Designing a minibinder for a bacterial thioesterase domain-containing protein

The site on this bacterial thioesterase domain-containing protein mixes oily side chains with polar groups, charges and exposed loop backbone. The chemical problem is to cover the oily parts without stranding groups that need a hydrogen-bonding partner. All structures and binding effects here are computed, and none has been measured.

Target sequence: MPEFKFSIPMKVRIDDLNYGNHVGYQIYLVYFQQARIAYLAQFGFSEMNINGYGMIISEANCRYKQELFFGDDIIIECRVSELKSKLFIMDYRIMKAAKICALGFTANMCFDYSKKRAVSLPHDFIRLIQEFEGIENK

Starting binder, 77 residues: SESLLELYEKYREAAMTDPQEKAEQKAELRQYLESRGPENAKKVEEQFKDMSARELQAQIQAGNEDAIEYFLRRYLS

Co-folded model of the target and the binder:
Amino acid sequence: MPEFKFSIPMKVRIDDLNYGNHVGYQIYLVYFQQARIAYLAQFGFSEMNINGYGMIISEANCRYKQELFFGDDIIIECRVSELKSKLFIMDYRIMKAAKICALGFTANMCFDYSKKRAVSLPHDFIRLIQEFEGIENK
Amino acid sequence: SESLLELYEKYREAAMTDPQEKAEQKAELRQYLESRGPENAKKVEEQFKDMSARELQAQIQAGNEDAIEYFLRRYLS
Repeated sequence: MPEFKFSIPMKVRIDDLNYGNHVGYQIYLVYFQQARIAYLAQFGFSEMNINGYGMIISEANCRYKQELFFGDDIIIECRVSELKSKLFIMDYRIMKAAKICALGFTANMCFDYSKKRAVSLPHDFIRLIQEFEGIENK
Repeated sequence: SESLLELYEKYREAAMTDPQEKAEQKAELRQYLESRGPENAKKVEEQFKDMSARELQAQIQAGNEDAIEYFLRRYLS
């Protein structure tokens, strides 16, 4: 299994729960987003600013393994697993102690909001992520 | 004067809000790292180069300024 080098801890909040008193299925995507934001921020990027471009998500996936409950301490791991010309794939794993609670991915694109189109990933972004993740340049 | 941890936290926050402030905070981080000199760069390299990625991240999240310096020297673009 590829190594996750980056993670954030968090505690499940009361506002995360649905009527069934467990974390709502859509909230797992919010958890993925929290990890993605922190991942980008460690390099000085944000979802609104990757070398002057924003980003959009073209695909999101989550596979649910365990329910999460109020007060649970979880670790959200993420990584970039693929870099393409306009697209970078991020993988996510949510852990509670030694248990995998969710797995997923997002397909992310850099986006020029003024021209309303996807753009090629910035050169500096690609090089930095390749070095951090150990991804070979192709 | 501000600590490296405070400067890094400001930089990460500025990344989300204001491109001009981000550039200013980045420049301040670079100046801080340069003022530490090549001997300190060698010290943190030797201390962290063989540390696992998971352990390094834990040290950064705990606010270990030498770990933050090691990370920034490799990844501050």

Each step mutates the best binder so far, called the current lead, and is judged against it.

Step 1. Q: Is Y11V+S77V predicted to compromise binding relative to the starting design? A: Yes, it compromises it, leaving no reliable pose. The binder's Tyr11 hydrogen-bonds to the backbone of target Phe43 and rests on Gly44, while its Ser77 only grazes target Leu128. Valine cannot supply that side-chain bond, though either mutation could be responsible.

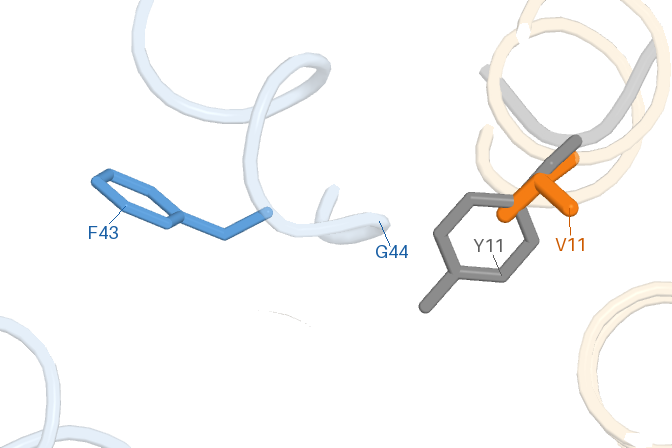
Y11V on the earlier pose near target Phe43 and Gly44, with the old side chain gray, the new one orange and target residues blue. In every panel, a dashed line is a polar contact in that particular model; a bond that most other predictions lack is treated as absent in the text.

Step 2. Q: Is the A15L variant a weaker or stronger predicted partner for the target? A: Weaker, it appears, with no dependable placement. The binder's Ala15 sits against target Gly44 and Phe45, its backbone bonded to Ser46. Leucine is probably too bulky for so close an approach.

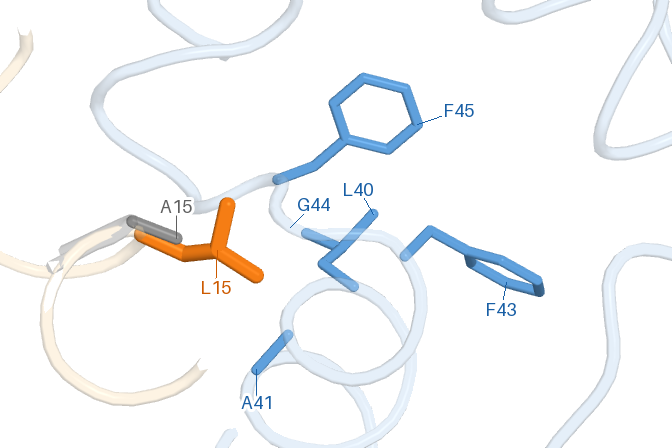
A15L on the earlier pose near target Gly44 and Phe45.

Step 3. Q: Can A53E+Q61Y+S77A be regarded as beneficial for modelled engagement of the target? A: No, it is detrimental, and the pose becomes uncertain. In the lead, Ala53 touches target Lys5, and Gln61 bonds to the backbone of target Ser7. Glutamate might seem to suit a neighboring lysine, but any benefit is hidden among the three changes.

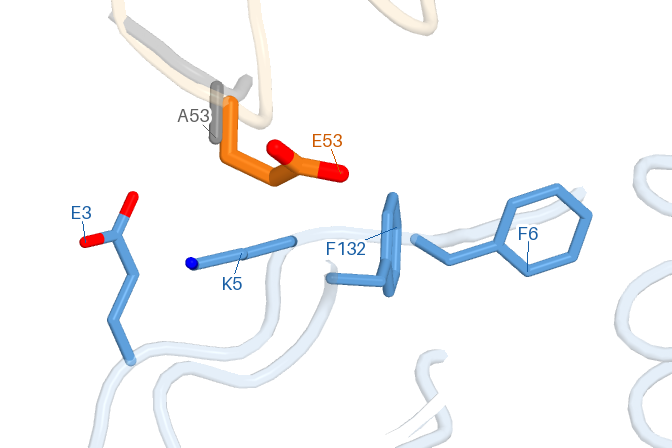
A53E on the earlier pose near target Glu3 and Lys5.

Step 4. Q: Is M16F+Q57R+Y75V worth synthesizing if my goal is tighter binding? A: No, it is predicted to bind worse and finds no convincing pose. The lead's Met16 touches target Ser46, its Gln57 meets Phe6 and Gln42, and its Tyr75 covers Phe43, Leu128, Glu131 and Phe132. Losing that broad ring is one plausible cause, and placing arginine near target Lys5 is another.

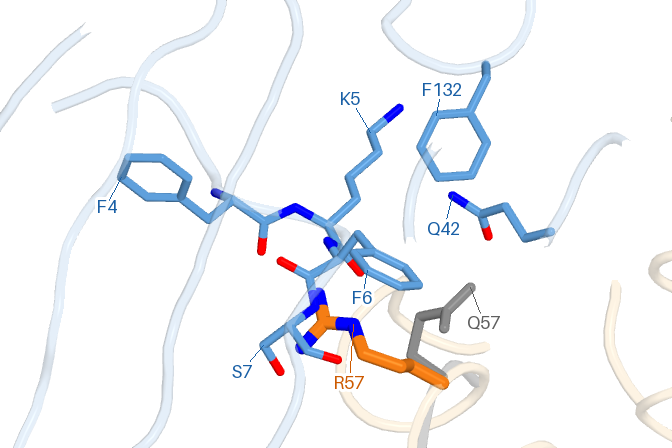
Q57R on the earlier pose near target Lys5, Phe6 and Gln42.

Step 5. Q: Does K22F+Q57M+S77Q compromise predicted binding? A: No, it's a large improvement and becomes the current lead. The binder's Lys22 meets only target Gly44, whereas Phe22 spreads over Ala41, Gly44, Phe45 and Ser46. Its Met57 trades a hydrogen bond to target Gln42 for packing on Lys5 and Phe132, keeping Phe6. Its Gln77 bonds backbone to backbone with target Phe43 and packs on Phe45 and Leu128. The pose shifts, bringing binder Tyr11 onto target Ala41 and binder Met16 onto target Gln34. Wider nonpolar coverage probably helps, but the credit is shared.

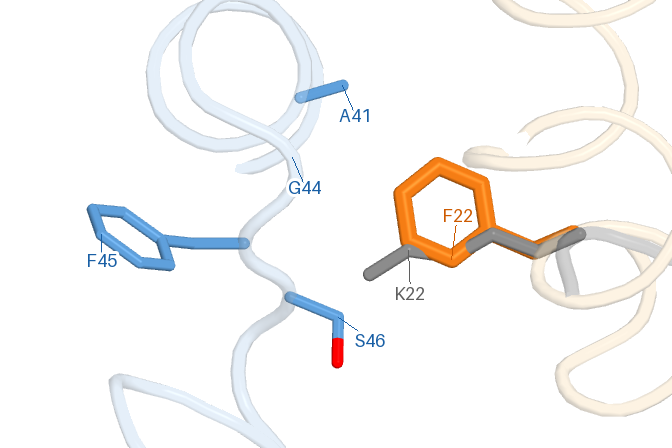
K22F, with the old binder laid onto the new pose, near target Ala41, Gly44, Phe45 and Ser46.

Step 6. Q: Is F22I a weaker or stronger partner in the model? A: Far weaker, it appears. Isoleucine keeps only target Gly44, and the pose shifts, pulling binder Tyr11 off target Ala41. Greasiness alone seems insufficient at position 22, where a flat ring spans more of the loop.

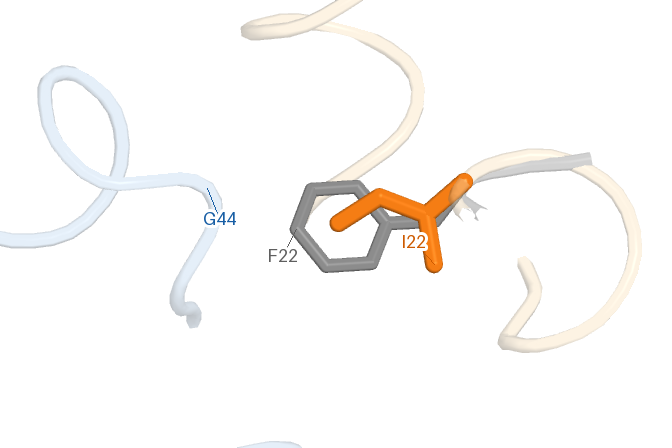
F22I, with the old binder laid onto the new pose, near target Gly44.

Step 7. Q: Can M16Y+M57N be expected to benefit engagement? A: No, it is severely detrimental, with no trustworthy pose. The lead's Met16 lies on target Gln34 and Ile37, and its Met57 on Lys5, Phe6 and Phe132. Short, polar asparagine probably suits those rings poorly, though tyrosine may also contribute.

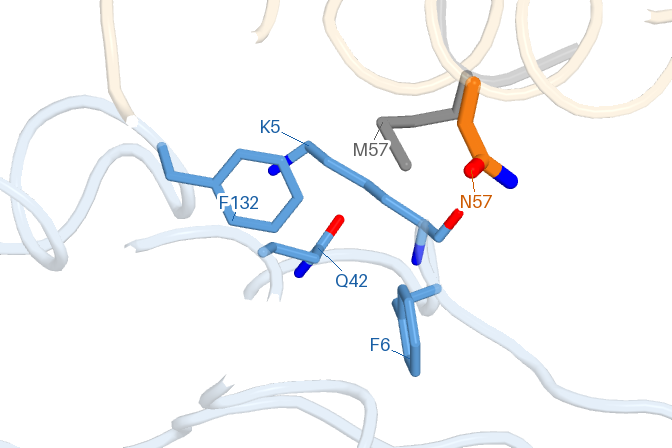
M57N on the earlier pose near target Lys5, Phe6 and Phe132.

Step 8. Q: Is Y11L worth synthesizing for tighter binding? A: No, it is predicted to bind far worse. The binder's Tyr11 packs on target Ala41 and hydrogen-bonds to the backbone of Ala41 and Gly44, while leucine merely brushes Ala41. Like valine earlier, it lacks the reach and hydroxyl that this backbone seems to need.

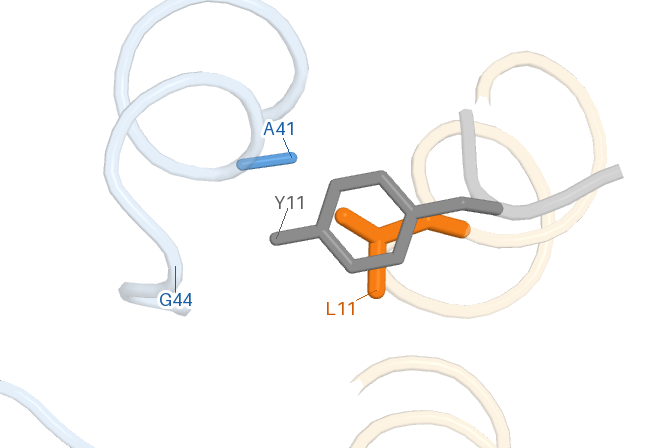
Y11L near target Ala41 and Gly44.

Step 9. Q: Does F71L compromise modelled binding relative to the current lead? A: Yes, severely, and no credible pose remains. The binder's Phe71 rests on target Gln42 and Phe132. Leucine is also nonpolar, so the ring's size and flatness probably matter.

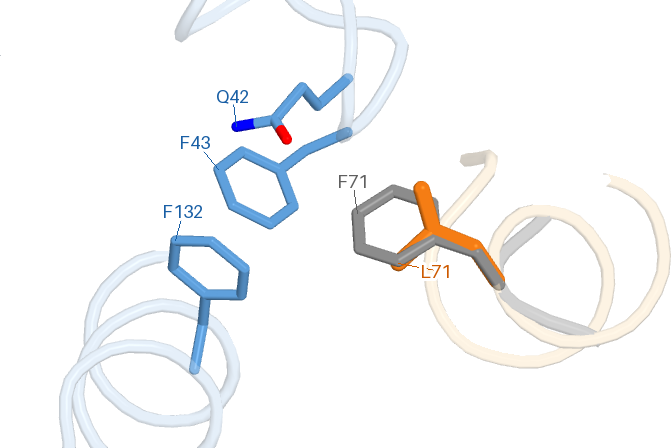
F71L on the earlier pose near target Gln42 and Phe132.

Step 10. Q: Is R12G+A15S+F71Y a weaker or stronger predicted partner? A: Much weaker, it appears, without a settled pose. The lead's Arg12 and Ala15 hardly touch the target. Glycine could loosen their helix, or tyrosine's hydroxyl could fit badly beside target Phe132, but the effects cannot be separated.

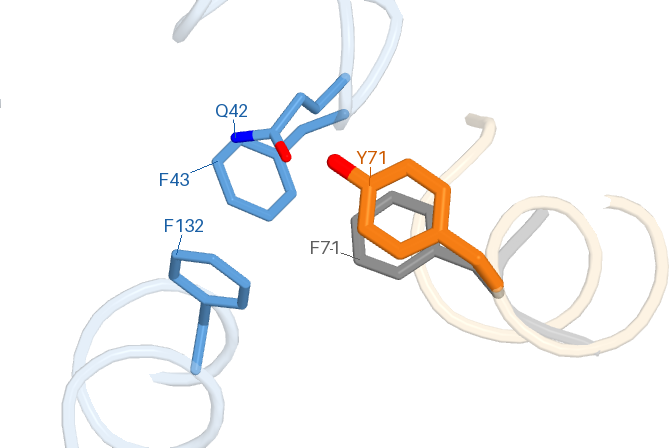
F71Y on the earlier pose near target Gln42, Phe43 and Phe132.

Step 11. Q: Can F22I+F71Y+L76M be regarded as beneficial for computed engagement? A: No, it is highly detrimental, and the binder's placement is unclear. F22I is already costly alone, so this says little about tyrosine at 71 or about replacing binder Leu76, which skims target Ala41 through Gly44.

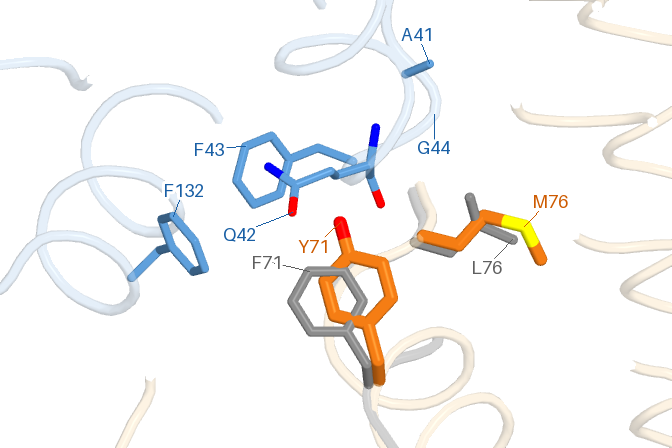
F71Y and L76M on the earlier pose near target Ala41 through Gly44 and Phe132.

Step 12. Q: Is R54K worth synthesizing for tighter binding? A: Yes, likely worth it: predicted binding improves, making this the current lead. The binder's Arg54 grazes target Glu3, whereas Lys54 packs on target Lys5. Both lysines are positive, so the contacts do not readily explain the gain.

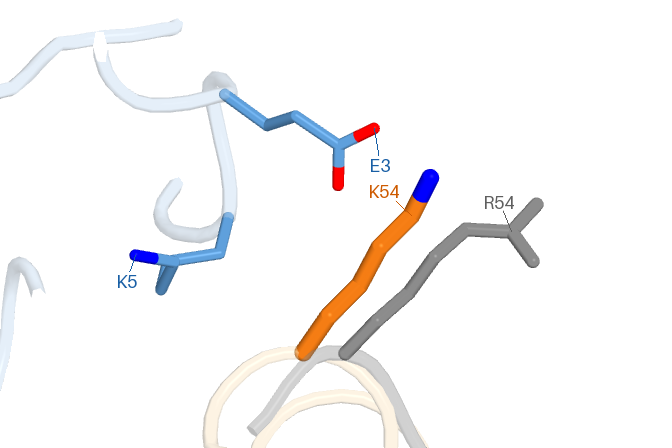
R54K near target Glu3 and Lys5.

Step 13. Q: Is K54P+R74Y+Y75H predicted to compromise binding? A: Yes, greatly, and no firm pose emerges. The mutations remove the salt bridge from binder Arg74 to target Glu131 and shrink the ring covering target Phe43 and Phe132. Proline also replaces the lysine touching target Lys5 and may strain the binder's helix. Any of these could matter.

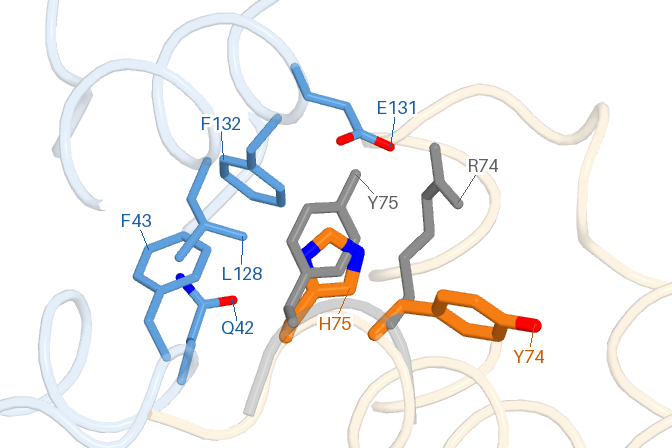
Y75H and R74Y on the earlier pose near target Phe43, Glu131 and Phe132.

Step 14. Q: Is M16F+L72N a weaker or stronger partner in the model? A: Stronger, it appears, and it becomes the current lead. The binder's Phe16 keeps methionine's contacts with target Gln34 and Ile37 and adds Ala38. Its Asn72 brushes target Gln42, where leucine has no steady contact. Binder Arg12 gains a bond to the backbone of target Ala38, while binder Met57 leaves target Phe6. The ring may cover this helix better, though neither mutation is isolated. Step 4 includes M16F too, but with other companions and a lead posed differently.

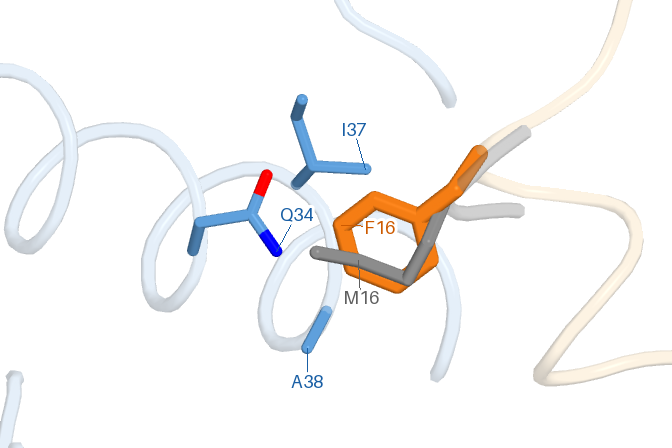
M16F near target Gln34, Ile37 and Ala38.

Step 15. Q: Can F71H+R74L+L76T be expected to benefit engagement? A: No, it is strongly detrimental, leaving the pose unresolved. Histidine offers target Phe132 a smaller, more polar ring, and leucine cannot pair with target Glu131. Both are likelier culprits than the change at lightly engaged binder Leu76.

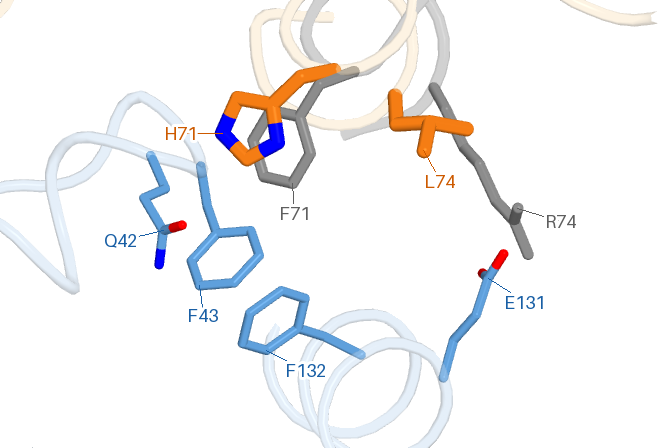
F71H and R74L on the earlier pose near target Gln42, Glu131 and Phe132.

Step 16. Q: Is A53P worth synthesizing for tighter binding? A: Probably not; predicted binding looks unchanged, so the lead stays. Proline packs on target Lys5 as alanine does, suggesting that either compact residue fits. Binder Tyr75 picks up target Leu128 without evident benefit.

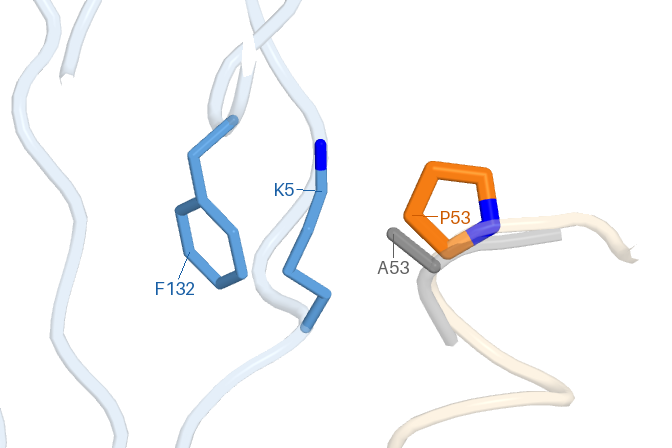
A53P near target Lys5 and Phe132.

Step 17. Q: Does L5R compromise predicted binding? A: No, it roughly matches the current lead, which is retained. Neither side chain steadily touches the target, which probably explains the tolerance. A bond from binder Gln61 to the backbone of target Ser7 appears but brings no clear gain.

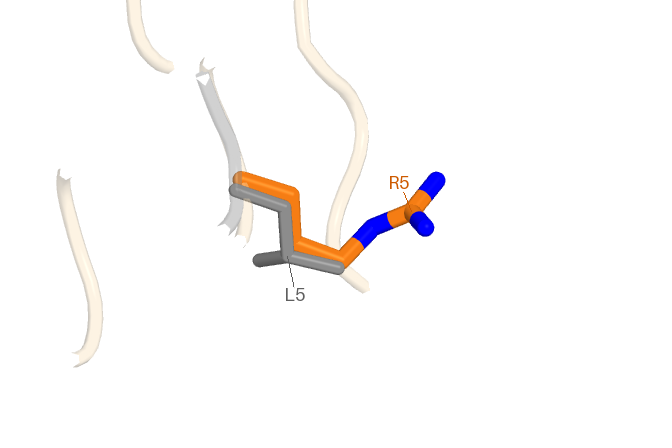
L5R, with no target residue close enough to draw.

Step 18. Q: Is A53R+R74Q a weaker or stronger predicted partner? A: Far weaker, it appears, with no reliable pose. Arginine puts bulk and like charge beside target Lys5, and glutamine gives up the salt bridge to target Glu131. Either could explain the loss.

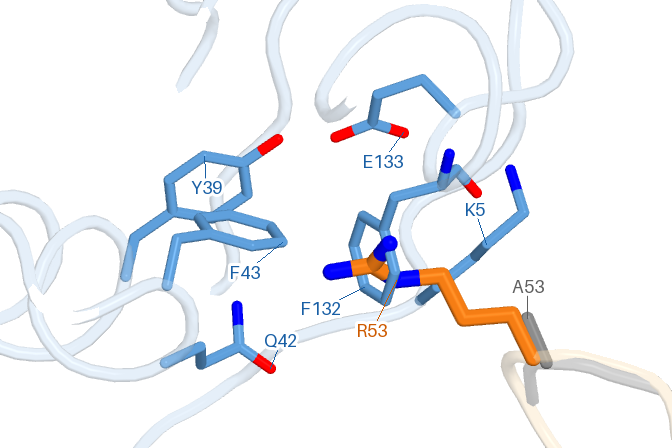
A53R on the earlier pose near target Lys5 and Phe132.

The best design overall comes from step 14 and carries M16F+K22F+R54K+Q57M+L72N+S77Q. It has a confidently modelled interface and is predicted to bind far better than the start.

Final binder: SESLLELYEKYREAAFTDPQEFAEQKAELRQYLESRGPENAKKVEEQFKDMSAKELMAQIQAGNEDAIEYFNRRYLQ

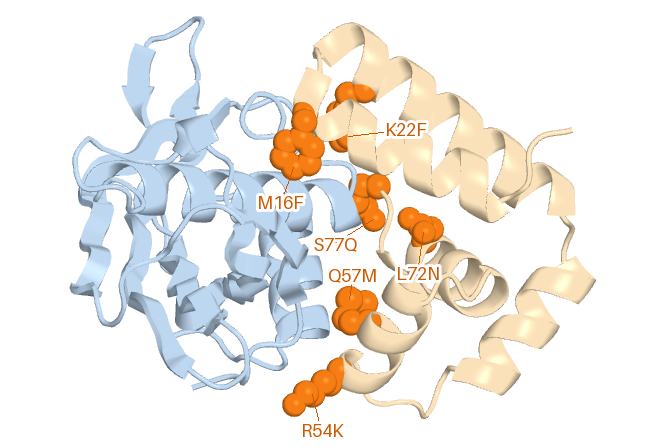
The final complex, with the target pale blue, the binder pale orange and side chains that differ from the start as orange spheres.

The predictions favor aromatic rings at the heart of this interface. Single mutations support binder Phe22 across the target's Ala41 to Ser46 stretch, binder Phe71 against target Gln42 and Phe132, and binder Tyr11 bonded to the backbone of target Ala41. Lysine also fares better than arginine at binder position 54.

Combined mutations give weaker support to binder Phe16 on the target's Gln34 to Ala38 helix, Met57 on target Phe132, Tyr75 over target Phe43 and Phe132, and Gln77 along the target's loop. They also favor keeping binder Arg74 paired with target Glu131 and a compact residue at 53.

The changes to avoid are aliphatic replacements for the rings at 11, 22 and 71 and, at least in the starting pose, bulk at 15. More tentatively, the predictions disfavor polar rings at 71, long charged side chains at 53 and loss of the positive charge at 74.